The target is the small subunit of acetolactate synthase from Pasteurellaceae, or possibly one domain of it.

Target sequence: MKTYQLAIQANKRPETLERLLRVMRHRGFEISELQSKTTENVIALDVKVKSQRDIALLTHQLVKLPDVMEVREETNA

Starting binder: DSNKEVALTVTIDLSELDAEETTPAEMRAFALRQMRKISRQAAEKIRETGKPEKVLEILRFQFRIIRLVMRYVAGDDDDQ

A model of the two together, with the target as the first chain:
């Protein structure tokens, strides 16, 4: 079981968050923590996920979603 | 001068929850705790920016985020 941290930038729309959550569950990534910095137009998400699967499975899917501008994997210190 | 950016930050630590062992009442209490934390932040941001309408708009969105995350953890949105 590995823990990953992702930084995601997306337009401020609730359906975008719903899609993000569905992809994470569908690909077998469990969310342990979510931080949202919400501005007038943008959501900046920092998400900690757990899985035995390769994080590339998740990030490749997330970056393709509508309204998602950026997906980055953060390195744990 | 104060910070002119209108932004609110919520952090939801789901490691405290186990959907198999956490009751619906405990889920609601957890969600309300998160909402109270960000409401306090919103009050501070209103004072800093003088923009209550914009801060409250973002606060309502953050409440929506909290609700969506809690429903997803509970398994209510399993559509795929």
């Amino acid at each position: 079981m590995k823990t990953y941290q992702l930084a995601i930038q997306a337009n401020k729309r609730p359906e975008t968050l719903e899609r993000l959550l569905r992809v994470m569950r569908h690909r077998g990534f469990e969310i342990s923590e979510l931080q949202s910095k919400t501005t007038e137009n943008v959501i900046a998400l920092d998400v900690k996920v757990k899985s035995q699967r390769d994080i590339a499975l998740l990030t490749h899917q997330l970056v393709k979603l509508p309204d998602v501008m950026e997906v980055r994997e953060e390195t744990n210190a | 001068d104060s910070n002119k950016e209108v932004a609110l930050t919520v952090t939801i630590d789901l490691s405290e929850l186990d959907a198999e062992e956490t009751t619906p009442a405990e889920m609601r209490a957890f969600a309300l705790r998160q909402m109270r934390k960000i409401s306090r932040q919103a009050a501070e941001k209103i004072r800093e920016t003088g923009k209550p309408e914009k801060v409250l708009e973002i606060l309502r969105f953050q409440f929506r985020i909290i609700r969506l995350v809690m429903r997803y953890v509970a398994g209510d949105d399993d559509d795929q």

The site spans a target helix bearing L17, E18, L21, R22 and R25, an exposed strand running from E30 to T38, nearby I43, and loops that include K12 to P14, T39 and E40. In the starting design, the binder's first strand pairs with the target strand, its second helix lies across the site, and its tail reaches target R22. All structures and all shifts in binding described here come from computation, and none has been checked by measurement.

Variant 1 carries E5→P, and predicted binding is essentially unchanged. Binder E5 sits in a loop ahead of the first strand and only grazes target K37 and T39. Proline makes no lasting contact, so there appears to be little to lose here. The starting design remains the running best.

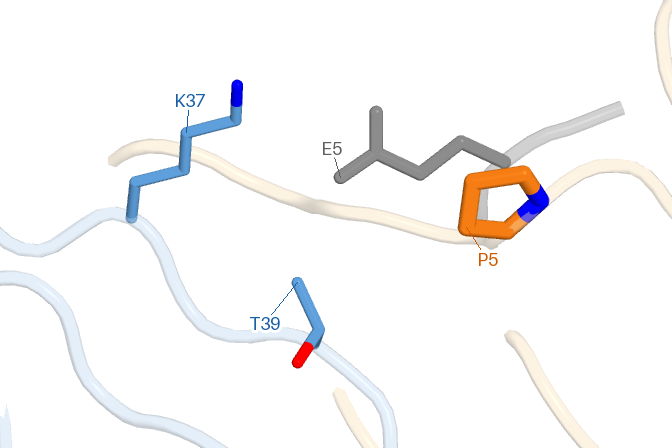
E5→P near target K37 and T39, with the old side chain in gray, the new one in orange and target residues in blue. Only one of the repeated predictions is pictured each time, with dashes for its possible hydrogen bonds; the text counts only contacts that most of the models share.

Variant 2, S15→M, is about as likely to bind as the running best, by the model. This loop position just past the binder strand forms a backbone hydrogen bond with target S32. Methionine keeps the bond and also rests against S32, but the added contact brings no evident benefit, and the edit is dropped.

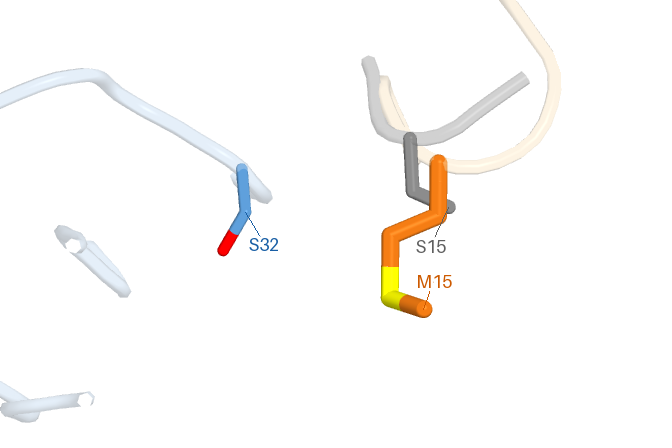
S15→M beside target S32.

Variant 3 combines L68→T and D77→L, and the pair is expected to enhance affinity. In the binder's second helix, the smaller threonine touches target L17 and E18 just as leucine did. In the tail, D77 only brushed target R22 and R25, whereas L77 lies against E18, L21 and R22 and hydrogen-bonds to R22 through its backbone. Binder R71 and D78 also gain salt bridges to target E18 and R25, respectively, and binder I65 reaches target S36.

A plausible reading is that leucine seats the tail on the target helix, covering L21 and the nonpolar stems of the charged side chains. Neither edit is tested alone, however, so the credit stays shared. Both are carried into the new running best.

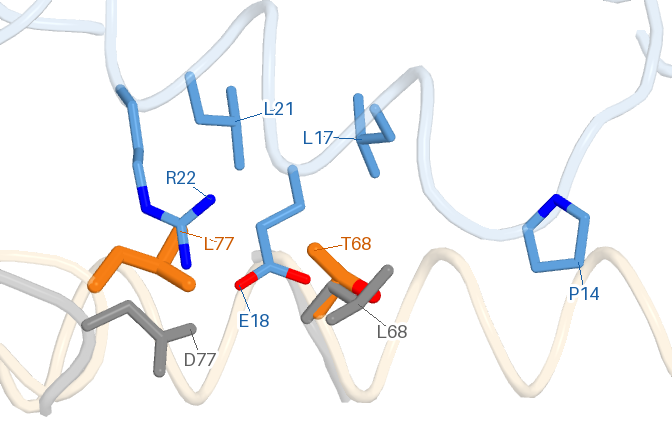
D77→L and L68→T with target P14, L17, E18, L21 and R22.

With E44→R in variant 4, predicted affinity holds level. The position lies in the binder's first helix, and neither residue makes steady contact with the target, which probably explains why a charge reversal goes unnoticed. E44 stays.

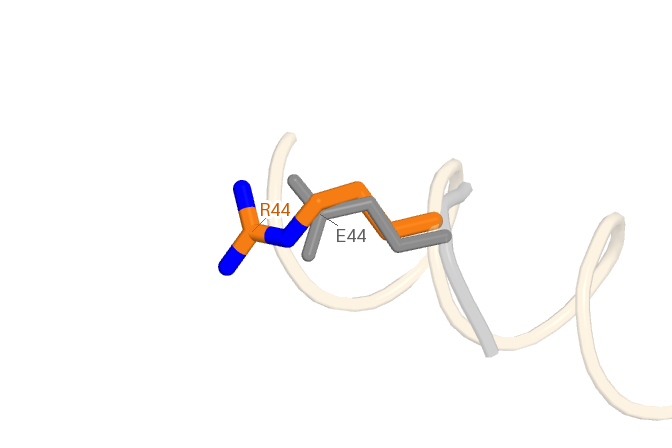
E44→R, with no target residue close enough to be drawn.

Variant 5 makes the edit L77→I and is expected to bind about as well as the running best. Isoleucine still touches target E18, but gives up leucine's contacts with L21 and R22 and the backbone hydrogen bond. That particular set of contacts therefore seems dispensable, at least with another bulky hydrophobic residue in place. Leucine is retained.

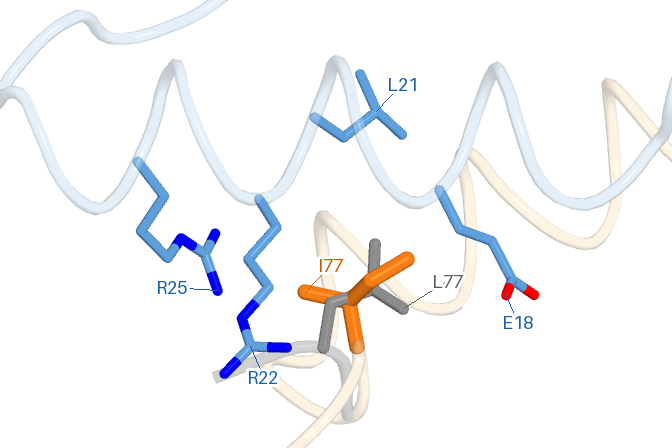
L77→I with target E18, L21, R22 and R25.

Variant 6 pairs L8→V with L14→M, and predicted binding is weaker. V8, in the binder strand, keeps the backbone hydrogen bond to target T38. M14, in the following loop, keeps both the packing on target I31 and S32 and the backbone bond to S32. The visible loss is elsewhere: binder Y72 no longer hydrogen-bonds to the backbone of target I31. The new side chains may shift how the binder's strand and helix fit together, but the contacts do not show which edit is responsible. Neither is kept.

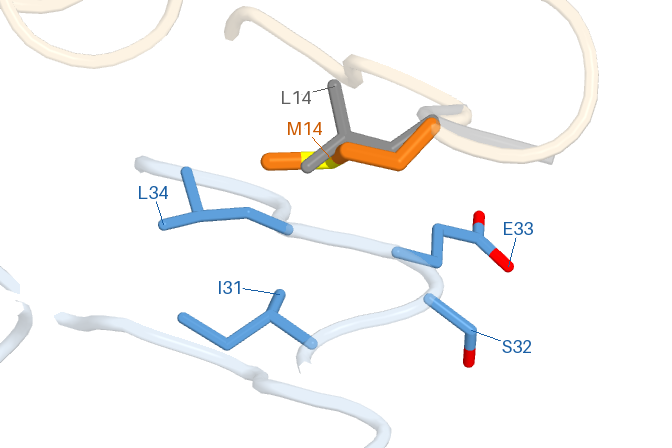
L14→M with target I31, S32, E33 and L34.

R71→K, in variant 7, has no appreciable effect on predicted affinity. From the binder's second helix, lysine forms the same salt bridge with target E18, while arginine's close approach to the like charge of target R22 disappears. Either positive side chain appears to serve, and R71 stays.

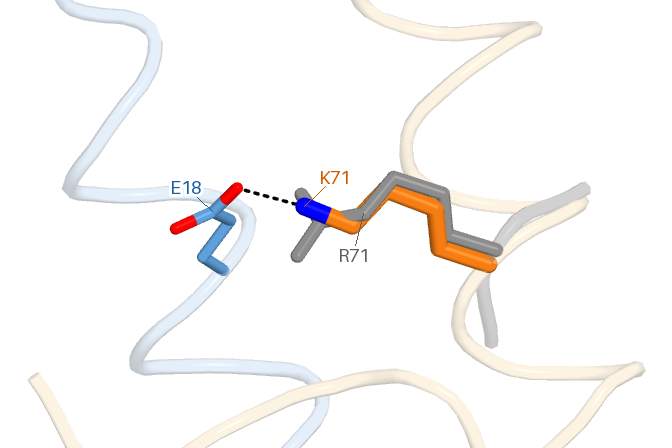
R71→K facing target E18.

Variant 8 tries V10→L, and the model finds binding neither more nor less likely. This binder strand residue holds its backbone hydrogen bond with target S36. Binder I65 loses touch with S36, and the salt bridge from binder D78 to target R25 breaks, without apparent cost. A somewhat larger hydrophobic residue seems to fit, though valine remains in the running best.

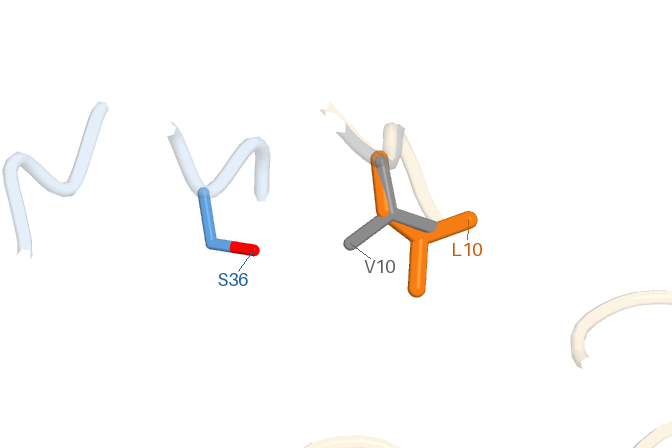
V10→L opposite target S36.

Variant 9 introduces I65→T, and predicted binding is stronger. Isoleucine, in the binder's second helix, touched target L17 and S36, and threonine touches only L17. Meanwhile binder V69 comes to rest on target L34, and binder F61 loses contact with target P14. Threonine is branched like isoleucine but smaller and more polar, so it may let the helix settle differently against the target strand. That is an inference, though the gain does belong to this single edit. T65 joins T68 and L77 in the running best.

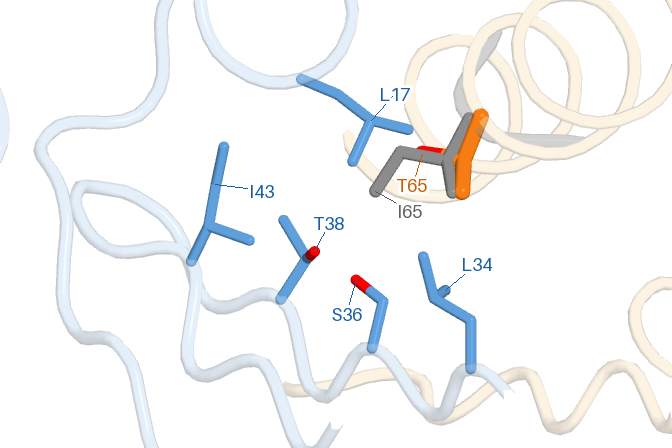
I65→T among target L17, L34, S36, T38 and I43.

In variant 10, V10→N is expected to reduce affinity. The backbone hydrogen bond to target S36 survives, but several neighbouring contacts go: binder T9 with target K37, the hydrogen bond from binder Q62 to target S36, and binder V69 with target L34. Since leucine was tolerated here, the likely trouble is asparagine's polarity and its poorer fit to a strand. A hydrophobic side chain may hold the binder's strand and helix in position. The edit is discarded.

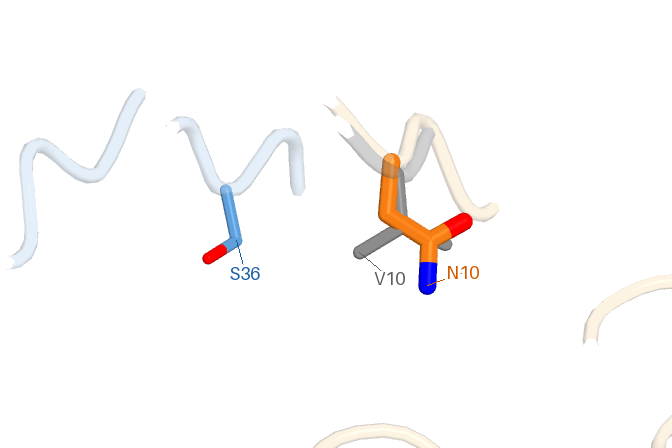
V10→N opposite target S36.

Variant 11 makes L14→A and I58→V together, with little net change in predicted binding. A14 keeps its backbone bond and packing with target S32 but no longer reaches I31. In the binder's second helix, V58 keeps target T38 and lets go of T39 and E40. Binder V6 picks up E40, and binder D13 is no longer close to the like charge of target E33. Either the lost packing matters little or these changes offset it. The running best is unchanged.

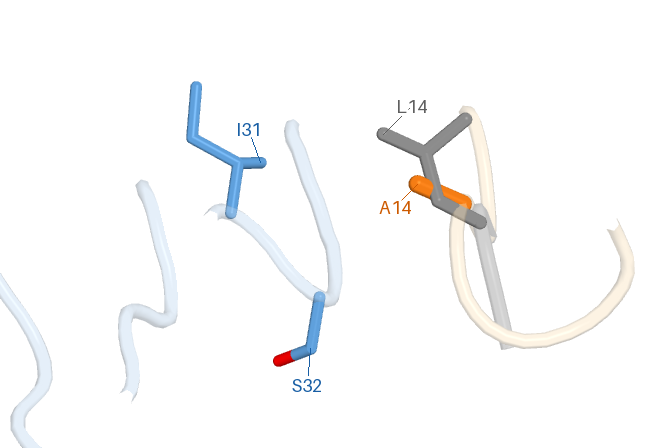
L14→A beside target I31 and S32.

Variant 12, with A7→E and F61→M, is less likely to bind, by the model. Just ahead of the binder strand, E7 touches target K37 and T39 as alanine did, with no salt bridge to the lysine. In the second helix, F61 lay against target K12, R13, T38 and I43, while methionine reaches only K12. Binder V10 gains contact with target S36 and the D13 charge clash eases, but this does not make up the difference. Losing the broad aromatic ring is the likelier cause, although the glutamate cannot be ruled out. Both edits are dropped.

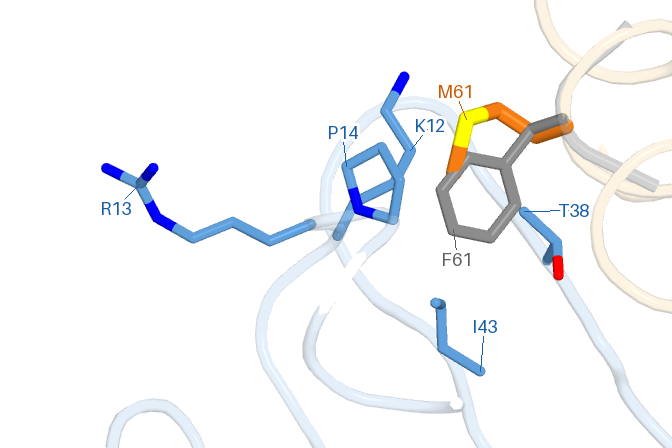
F61→M with target K12, R13, P14, T38 and I43.

I12→L, in variant 13, is expected to leave affinity about where it is. The binder strand keeps its backbone hydrogen bond to target L34. Binder V10 gains contact with target S36, while binder T11 loses target E33 and binder D78 loses its salt bridge to target R25. As at position 10, one aliphatic residue seems able to stand in for another. I12 stays.

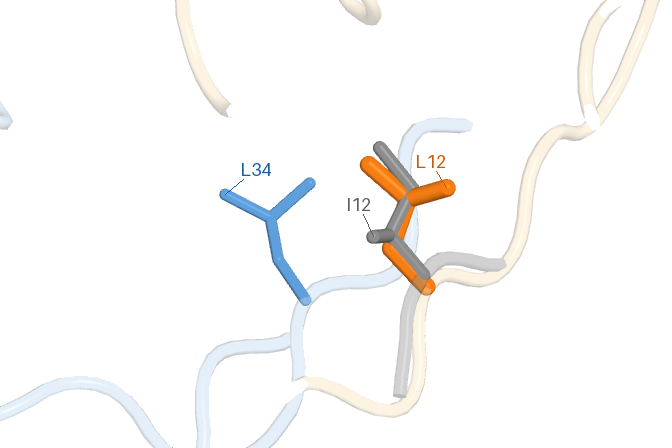
I12→L opposite target L34.

Variant 14 carries D79→N, and predicted binding is much the same. In the running best, this binder tail residue sits near the like charge of target E18. Asparagine removes that repulsion and lies against target R25 instead. The lack of benefit may reflect a mobile, solvent-exposed chain end, and the edit is not adopted.

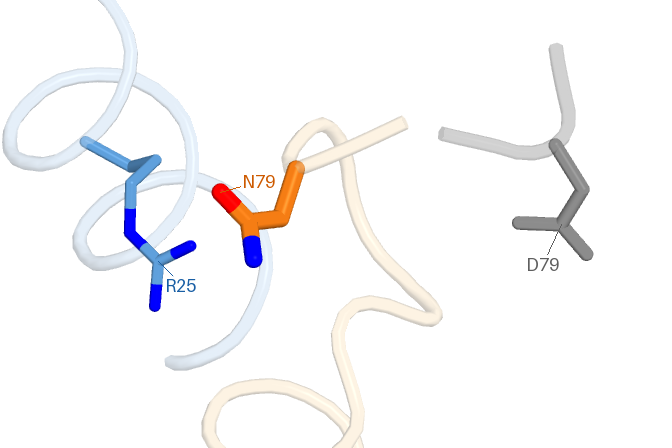
D79→N near target R25, with the old binder laid onto the new pose.

Variant 15 tests F61→Y and comes out level with the running best in predicted affinity. Tyrosine preserves the ring's contacts with target K12, R13, T38 and I43 and adds a hydrogen bond to the R13 backbone. Binder D78 also gains a hydrogen bond to target H26. The result fits the idea that the ring does the work here, with a new hydrogen bond perhaps only replacing one made to water. F61 is kept.

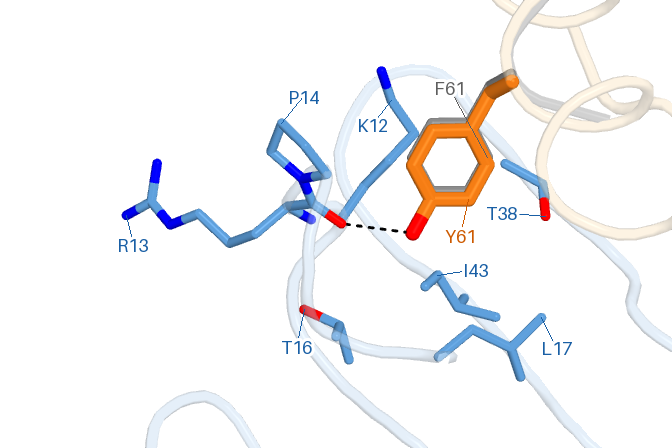
F61→Y with target K12, R13, P14, T16, L17, T38 and I43.

Variant 16 joins K54→R with L77→S, which together are expected to reduce affinity. R54, in the binder's second helix, keeps its packing on target E40 and adds a salt bridge to it. In the tail, serine makes no lasting contact, where leucine lay on target E18 and L21 and hydrogen-bonded to R22. Binder Y72 also loses its packing and hydrogen bond with target I31, and binder D78 loses target R25. Given that isoleucine was tolerated at 77, a small polar residue probably fails to anchor the tail, though the two edits are not separated. Neither is carried forward.

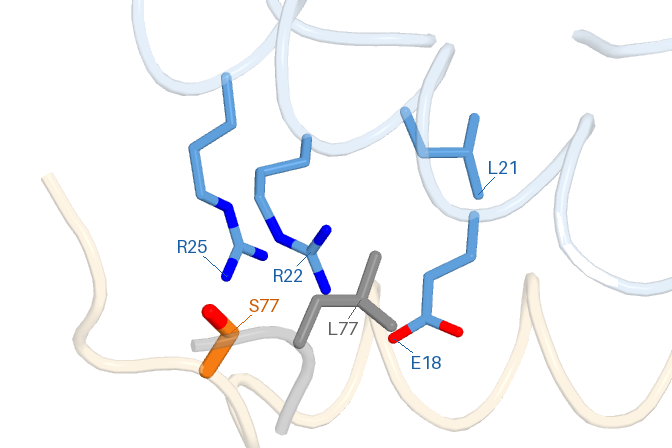
L77→S with target E18, L21, R22 and R25.

The best design overall is variant 9, which carries I65→T, L68→T and D77→L. Its predicted binding is far stronger than that of the starting design, and its interface is modelled with confidence.

Final binder: DSNKEVALTVTIDLSELDAEETTPAEMRAFALRQMRKISRQAAEKIRETGKPEKVLEILRFQFRTIRTVMRYVAGDLDDQ

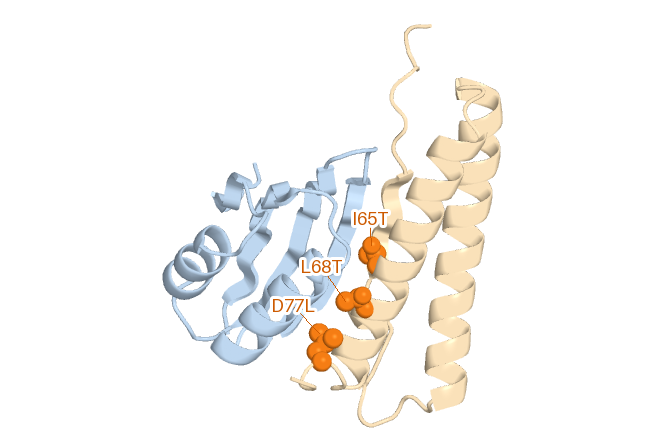
The whole final complex, with the target in pale blue, the binder in pale orange and the side chains that differ from the start as orange spheres.

For this target, the predictions favor a binder that pairs with the exposed strand, with backbone hydrogen bonds from binder positions 8, 10, 12 and 14 to target T38, S36, L34 and S32. Positions 10 and 12 suit aliphatic side chains. Along the binder's second helix, they favor an aromatic ring at 61 against target K12, R13, T38 and I43, and a compact threonine at 65 against target L17. Threonine at 68 is supported only in combination with L77. The best design also has binder Q62 hydrogen-bonding to target S36 and T38, V69 on target L34 and Y72 on target L21, R25 and I31, none of them edited directly. Position 71 accepts arginine or lysine opposite target E18, and the tail appears to need a bulky hydrophobic residue at 77 against the target helix.

The predictions argue against asparagine at binder position 10 and, less certainly because each came with another edit, against methionine at 61 and serine at 77. They also disfavor V8 together with M14. The edits at positions 5, 15, 44 and 79, at the margins of the site or away from it, bring no predicted gain, and an extra hydrogen bond or salt bridge is not by itself a sign of stronger predicted binding.